Scientist: What surface does this minibinder cover on its target, a bacterial DNA-binding protein?

Target: MTTVYVETSILSYLTARPTRDLLATARQQMTREWWDTRRARFDLFVSPLVEQEVRRGDPDAARRRVEAAHIALAAVHGMDYLLTWNCRHIDNAETKPVIRSVCARHGYACPEICTPEELMGDQDEC

Starting binder: LSFVDEVFYKIKNGKLYLVDGEEISLEEAERRSRRAQREFERAAERGEVDEAELAWLEALIDLFN

Backbone model:
Amino acid sequence: MTTVYVETSILSYLTARPTRDLLATARQQMTREWWDTRRARFDLFVSPLVEQEVRRGDPDAARRRVEAAHIALAAVHGMDYLLTWNCRHIDNAETKPVIRSVCARHGYACPEICTPEELMGDQDEC
Amino acid sequence: LSFVDEVFYKIKNGKLYLVDGEEISLEEAERRSRRAQREFERAAERGEVDEAELAWLEALIDLFN
């Protein structure tokens, strides 16, 4: 069965309270739709990494380590997809080719990094 | 990586499972994650982590600089 690593941002949008932020609201709705209508097609995996305890003093360094750890976990376990809303650092057109290169250099197949909208199948209008 | 095996869980029907199928609470999964993260960091500081695996993780971290 197709495997999906569910990165932390997905779970955050599933459990988040309503907000006035239009982008966040749209992501909440898309995440809920994928979760309700598509997840039965996949085997889902997660890691509850703790961001605050990785490193003191520099929150950017701690975030970078957790972001790297999510990618490493998905690759080592041979996940077909890495599902994320982290478009700044993970699902980013400039970063994804470099991630693939790093994975290949170290002998790992890179998971297909995507958002819930991208994993809805062939449906364009909805 | 020993760290990789200790922090990876399956989600099914709103519950978490070890990869080998035993159910685990979210609280226990978070406790294991904190322990594994600390143990990996200590091992890395002592040079006790496989150097190829450490190099791979450092290369991934460097992507986000």

Colleague: It covers an exposed strand edge around target Val46 and a largely hydrophobic helical face around Ala72, bordered by arginines. All the structures and binding effects here are computed, not measured, and may be mistaken.

Scientist: In the binder's second helix, Ala29 has no lasting target contact and Arg34 grazes target Glu53. Should p.Ala29Lys/p.Arg34Leu be considered a gain-of-binding mutant?

Colleague: No, it is predicted to lose binding against the starting design. It cannot be placed reliably on the target, and neither substitution can be blamed alone.

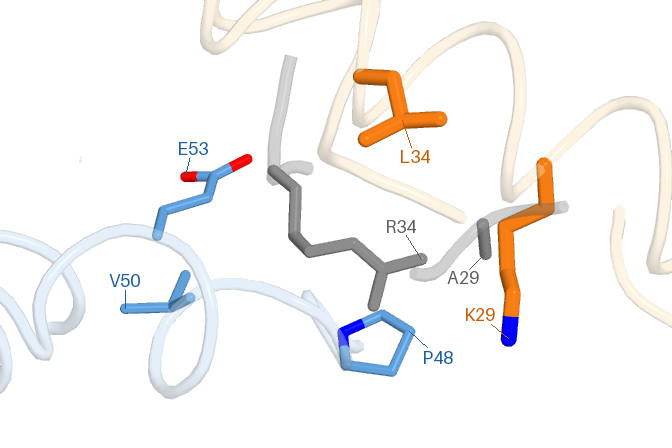
The p.Ala29Lys/p.Arg34Leu substitutions near target Pro48, Val50 and Glu53, with old side chains gray, new ones orange and target residues blue. In every panel, a dashed line is a polar contact in that particular model; a bond that most other predictions lack is treated as absent in the text.

Scientist: Tyr9, in the binder's first strand, hydrogen-bonds backbone to backbone with target Val46 and rests against Pro48. Is p.Tyr9Arg a help, a hindrance or neither?

Colleague: A predicted hindrance, with no dependable binding position. A flexible, charged side chain may suit the nonpolar proline poorly.

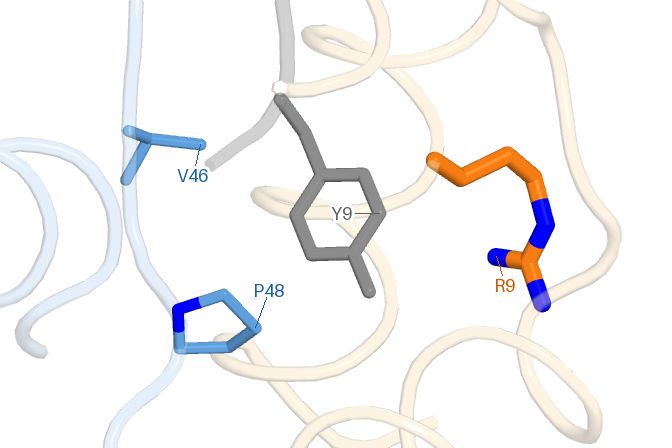
The p.Tyr9Arg mutant laid onto the earlier pose, with target Val46 and Pro48.

Scientist: How would p.Tyr9Trp, at that same spot, change engagement?

Colleague: It weakens predicted engagement, and the placement is again uncertain. Tryptophan may be too bulky beside the paired strands.

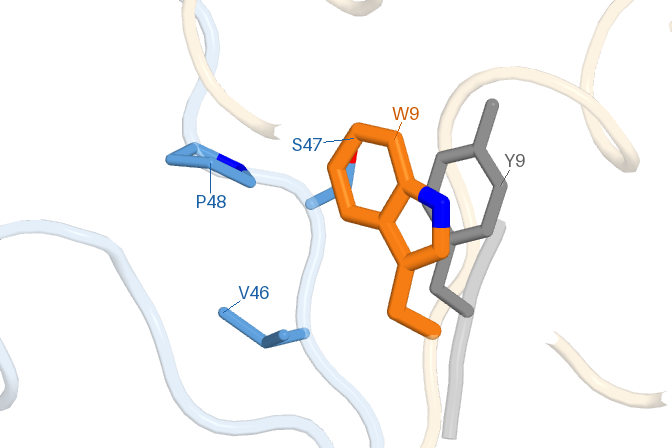
The p.Tyr9Trp substitution with target Val46, Ser47 and Pro48.

Scientist: Binder Lys10 touches target Phe45 and forms a salt bridge with Asp43, while binder Gln37 brushes target Val54. Would you expect p.Lys10Leu/p.Gln37Arg to destabilise the complex?

Colleague: Yes, it is likely destabilised, and no reliable arrangement emerges. Leucine cannot form that salt bridge, but the arginine could also be responsible.

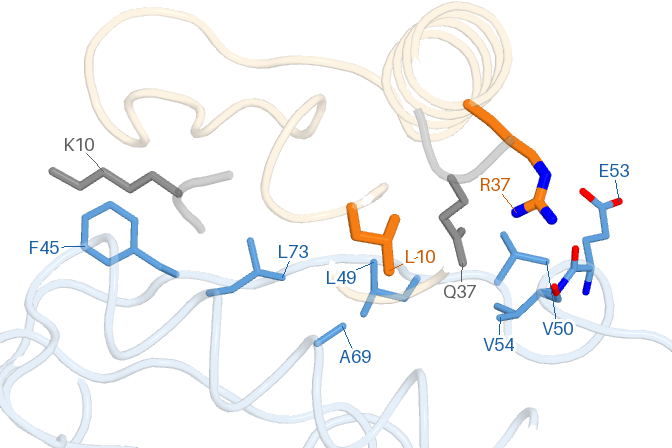
The p.Lys10Leu/p.Gln37Arg mutant laid onto the earlier pose, with target residues including Phe45, Glu53 and Val54.

Scientist: Tyr9 lies against target Pro48, and Trp56, in the binder's third helix, touches target Ala72, Ala75, Val76, His106 and Tyr108. Does p.Tyr9Leu/p.Trp56Phe gain binding?

Colleague: Yes, a gain is predicted, making it the best design so far. Leu9 preserves the strand pairing and proline contact. Phe56 keeps tryptophan's partners and adds target Val102 and Cys103, while binder Ser33 reaches Pro48. The smaller ring may seat better, though the substitutions cannot be credited separately.

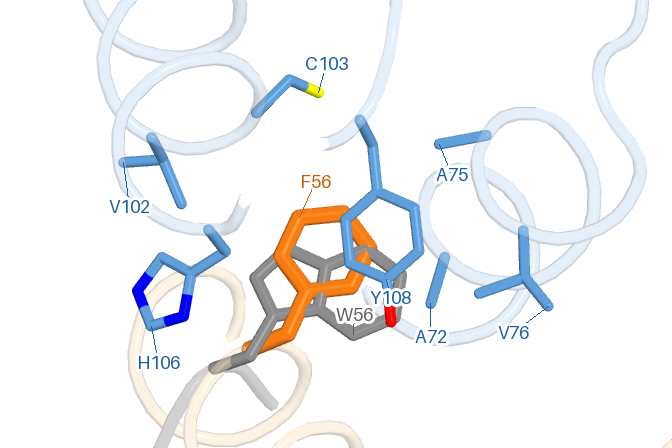
The p.Trp56Phe substitution among target Ala72, Ala75, Val76, Val102, Cys103, His106 and Tyr108.

Scientist: With Phe56 filling that pocket, what is your verdict on p.Phe56Gln?

Colleague: A hindrance, by prediction. Gln56 holds no lasting contact and the binder shifts, gaining touches around target Pro48 but losing others, including Leu44 and Leu73. A polar amide probably cannot replace the ring as an anchor.

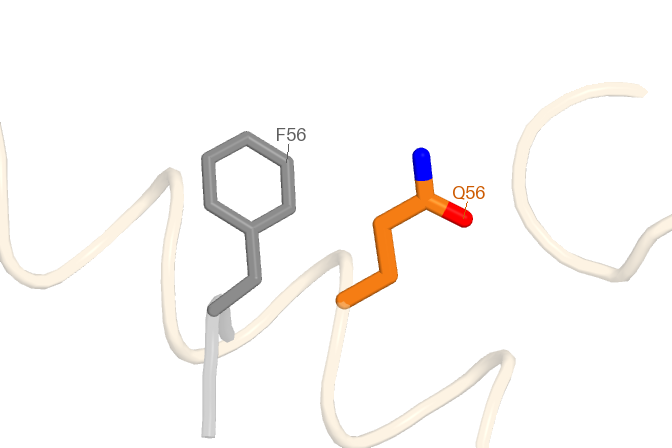
The p.Phe56Gln substitution, with the old binder laid onto the new pose and no target residue close enough to draw.

Scientist: Val4, in the binder's first helix, touches target Leu73. What does p.Val4Leu do to engagement?

Colleague: It strengthens predicted engagement and joins the best design so far. Leu4 only skims target Leu49 and Leu73, and binder Val7 loses Leu49, so the contacts do not explain the gain.

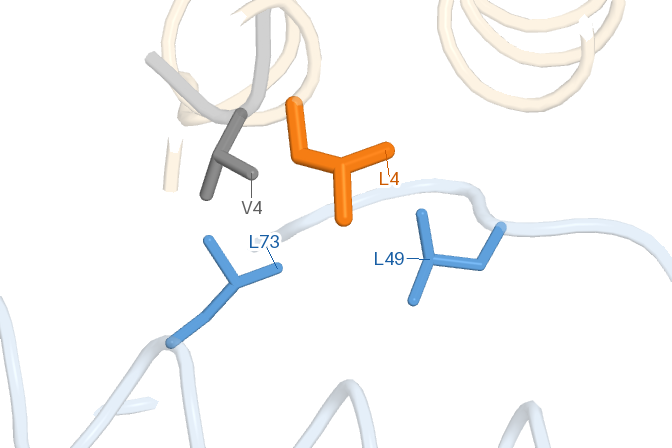
The p.Val4Leu substitution beside target Leu49 and Leu73.

Scientist: Binder Arg34 now rests against target Val50. Would p.Arg34His destabilise the complex?

Colleague: No, stability likely stays about the same, and Arg34 is retained. Histidine also touches Val50, suggesting that this contact does not need arginine.

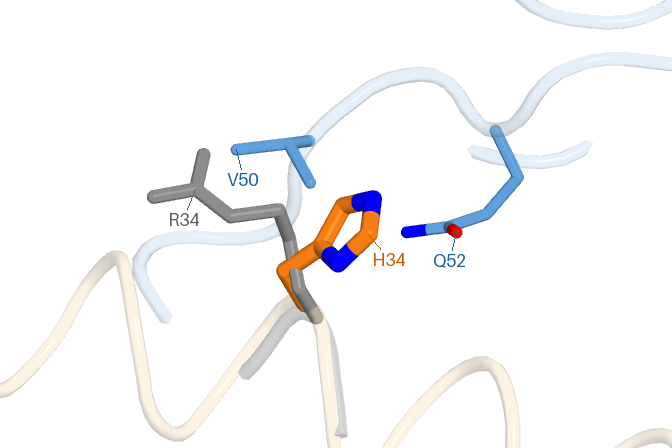
The p.Arg34His substitution near target Val50 and Gln52.

Scientist: Binder Lys10 still pairs with target Asp43 and touches Phe45. Is p.Lys10Tyr a gain-of-binding mutant?

Colleague: No, a large loss is predicted. Tyrosine touches both residues but has no salt bridge. Binder Ile11 also loses target Trp35, and binder Gln37 its hydrogen bond to target Val50. Both lost charge and added bulk may matter.

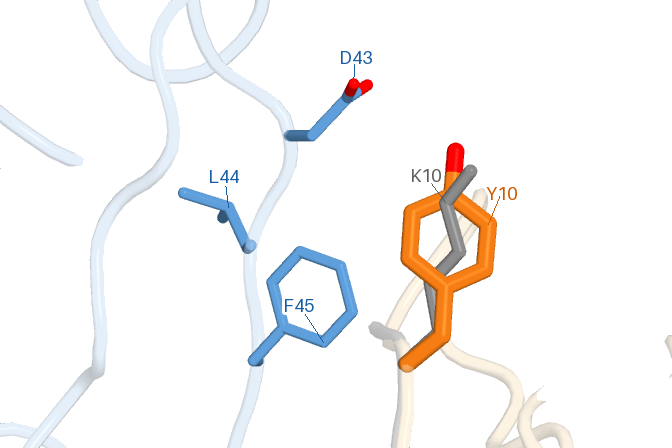
The p.Lys10Tyr substitution with target Asp43, Leu44 and Phe45.

Scientist: Back to Phe56, in its pocket between the target's helices. Does p.Phe56Tyr help, hinder or neither?

Colleague: It is predicted to hinder. Tyrosine keeps most of the contacts but loses target Ala75. Its hydroxyl may be awkward to accommodate in this mostly nonpolar space.

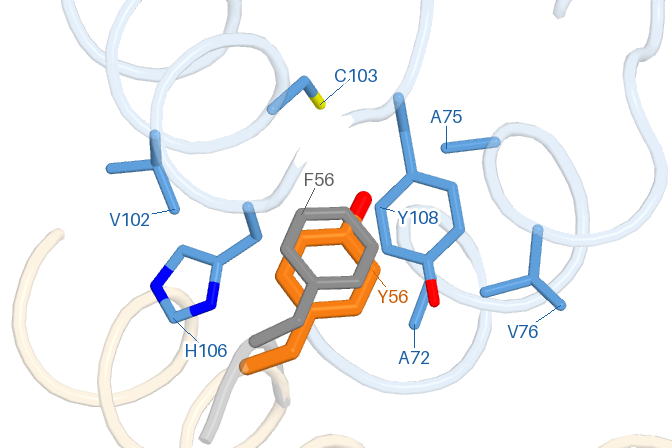
The p.Phe56Tyr substitution among target Ala72, Ala75, Val76, Val102, Cys103, His106 and Tyr108.

Scientist: Binder Glu30 grazes target Pro48, and binder Leu60 nestles against target Ala68, Ile71, Ala72 and Val102. How would p.Glu30Lys/p.Leu60Pro change engagement?

Colleague: It greatly weakens predicted engagement. Lys30 still grazes Pro48, but Pro60 only brushes target Arg64, and binder residues 56, 57 and 61 each lose a contact. Proline probably distorts the third helix, although its effect is not isolated.

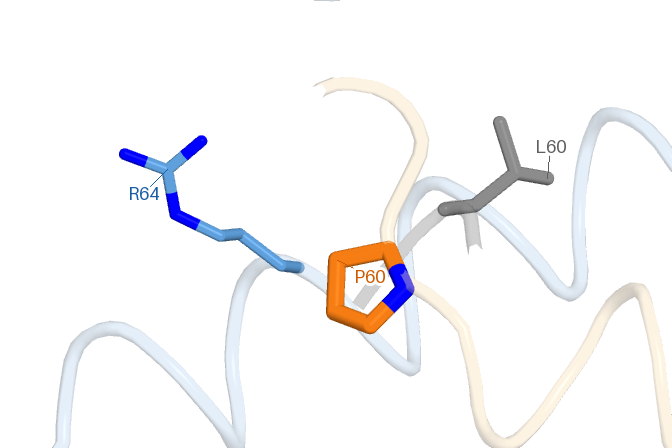
The p.Leu60Pro substitution near target Arg64, with the old binder laid onto the new pose.

Scientist: Ser33, in the binder's second helix, touches target Pro48 and hydrogen-bonds to its backbone. Would you expect p.Ser33Glu to destabilise the complex?

Colleague: Yes, it is likely much less stable. Glutamate bonds instead to the backbone of target Leu49 and Val50, while binder residues 34 and 37 lose Val50. Despite added contacts with target Leu73, a long, charged side chain seems to disturb the fit at this loop.

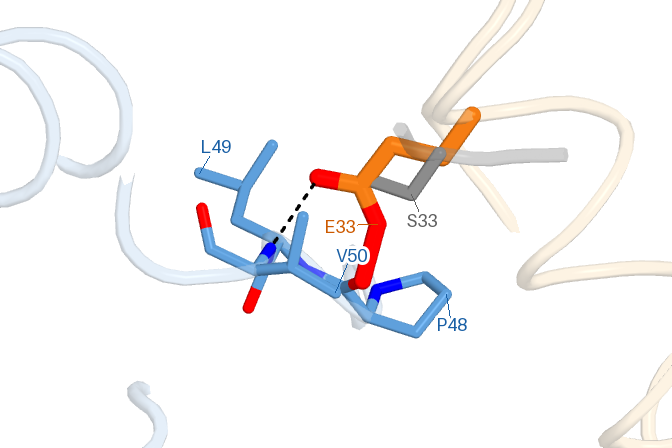
The p.Ser33Glu substitution with target Pro48, Leu49 and Val50.

Scientist: Ile61, in the binder's third helix, touches target Arg65 and Ala68. Should p.Ile61Glu count as gaining binding?

Colleague: Yes, it is predicted to gain, and becomes the best design so far. Glu61 lies against target Arg64 and Arg65 and forms a salt bridge with Arg65, so complementary charge is the likely reason. Binder residues 4 and 7 also gain hydrophobic contacts.

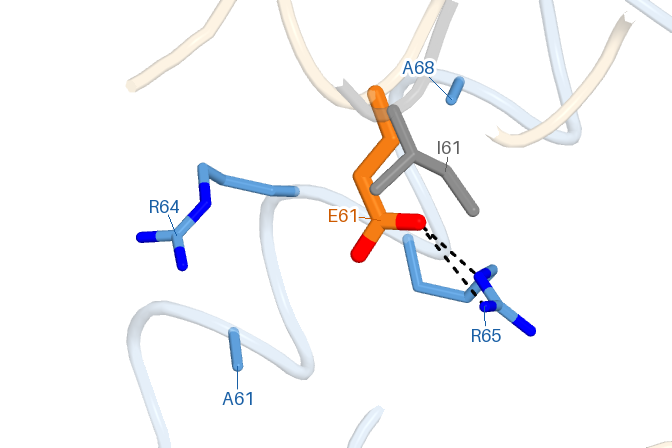
The p.Ile61Glu substitution with target Ala61, Arg64, Arg65 and Ala68.

Scientist: Binder Leu60 still meets target Ala68, Ile71, Ala72 and Val102. Is p.Leu60Ile a help or a hindrance?

Colleague: Neither, really, in the prediction, so Leu60 stays. Isoleucine loses Ala72 but keeps the rest, and its similar size and hydrophobicity probably suffice.

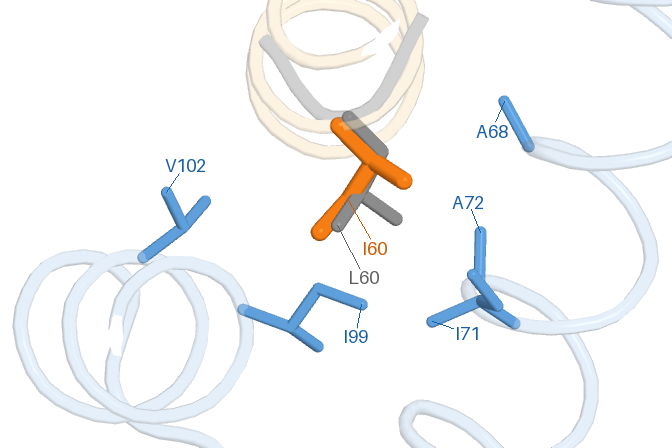
The p.Leu60Ile substitution among target Ala68, Ile71, Ala72, Ile99 and Val102.

Scientist: Binder Arg34 now lies against target Glu53. How would p.Arg34Glu affect engagement?

Colleague: Predicted engagement is essentially unchanged, and the substitution is not kept. Glu34 touches target Val50, and binder residues 37 and 38 reach target Gln52. Charge at position 34 appears to matter little.

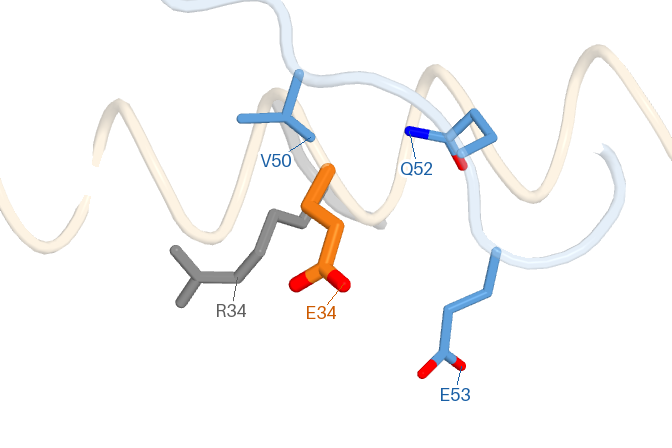
The p.Arg34Glu substitution near target Val50, Gln52 and Glu53.

Scientist: Binder Ser33 retains its contact and hydrogen bond with target Pro48. Would p.Ser33Thr destabilise the complex?

Colleague: No, the complex is likely stabilised, and this is now the best design so far. Threonine gives up the hydrogen bond but touches both Pro48 and Leu49. Its extra methyl group plausibly adds nonpolar contact without glutamate's length or charge.

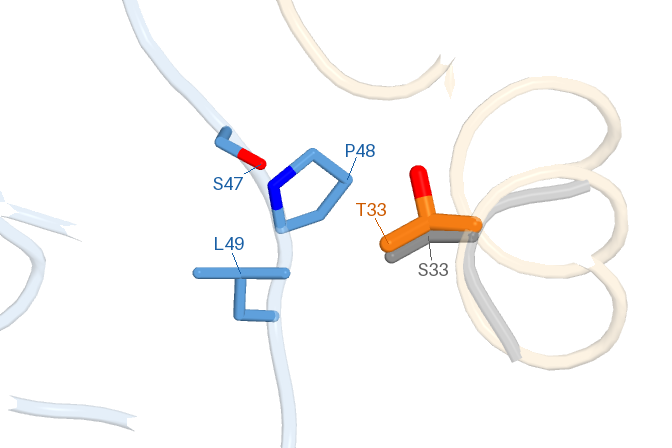
The p.Ser33Thr substitution with target Ser47, Pro48 and Leu49.

Scientist: Binder Glu61 touches target Arg64 and forms its salt bridge with Arg65. Does p.Glu61Lys gain binding?

Colleague: No, predicted binding falls sharply. Lysine touches target Arg65 and Ala68, but the bridge is gone, and binder residues 4 and 33 lose contacts. Repulsion from the arginines is the likely cause.

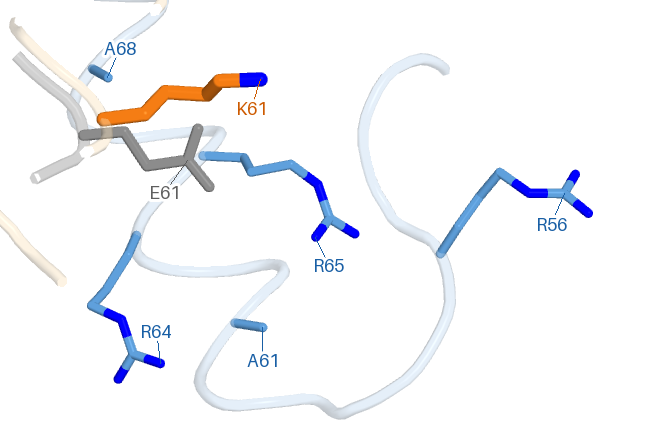
The p.Glu61Lys substitution near target Arg56, Ala61, Arg64, Arg65 and Ala68.

Scientist: Which design is best overall?

Colleague: The one carrying p.Val4Leu/p.Tyr9Leu/p.Ser33Thr/p.Trp56Phe/p.Ile61Glu. It is predicted to bind far better than the start, with a confidently modelled interface.

Final binder: LSFLDEVFLKIKNGKLYLVDGEEISLEEAERRTRRAQREFERAAERGEVDEAELAFLEALEDLFN

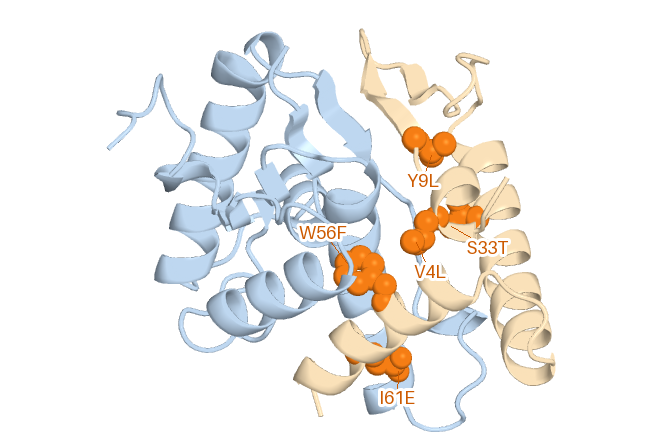
The final complex, with the target pale blue, the binder pale orange and side chains that differ from the start as orange spheres.

Scientist: So what does this target want from a binder?

Colleague: The predictions favor a strand paired through binder positions 9 and 11 with target Val46 and Leu44, alongside a hydrophobic helix face. That face has phenylalanine at 56, leucine or isoleucine at 60, and the unvaried Leu63 and Phe64. They also favor glutamate at 61 beside the target's arginines, compact threonine at 33, and leucine at 4. Leucine at 9 fits, though it only appears together with Phe56. Lysine remains preferred at 10, even though its salt bridge is absent from the final model, while position 34 tolerates histidine or glutamate.

They disfavor arginine or tryptophan at 9, tyrosine at 10, glutamate at 33, polar groups at 56, positive charge at 61 and, probably, proline within the third helix.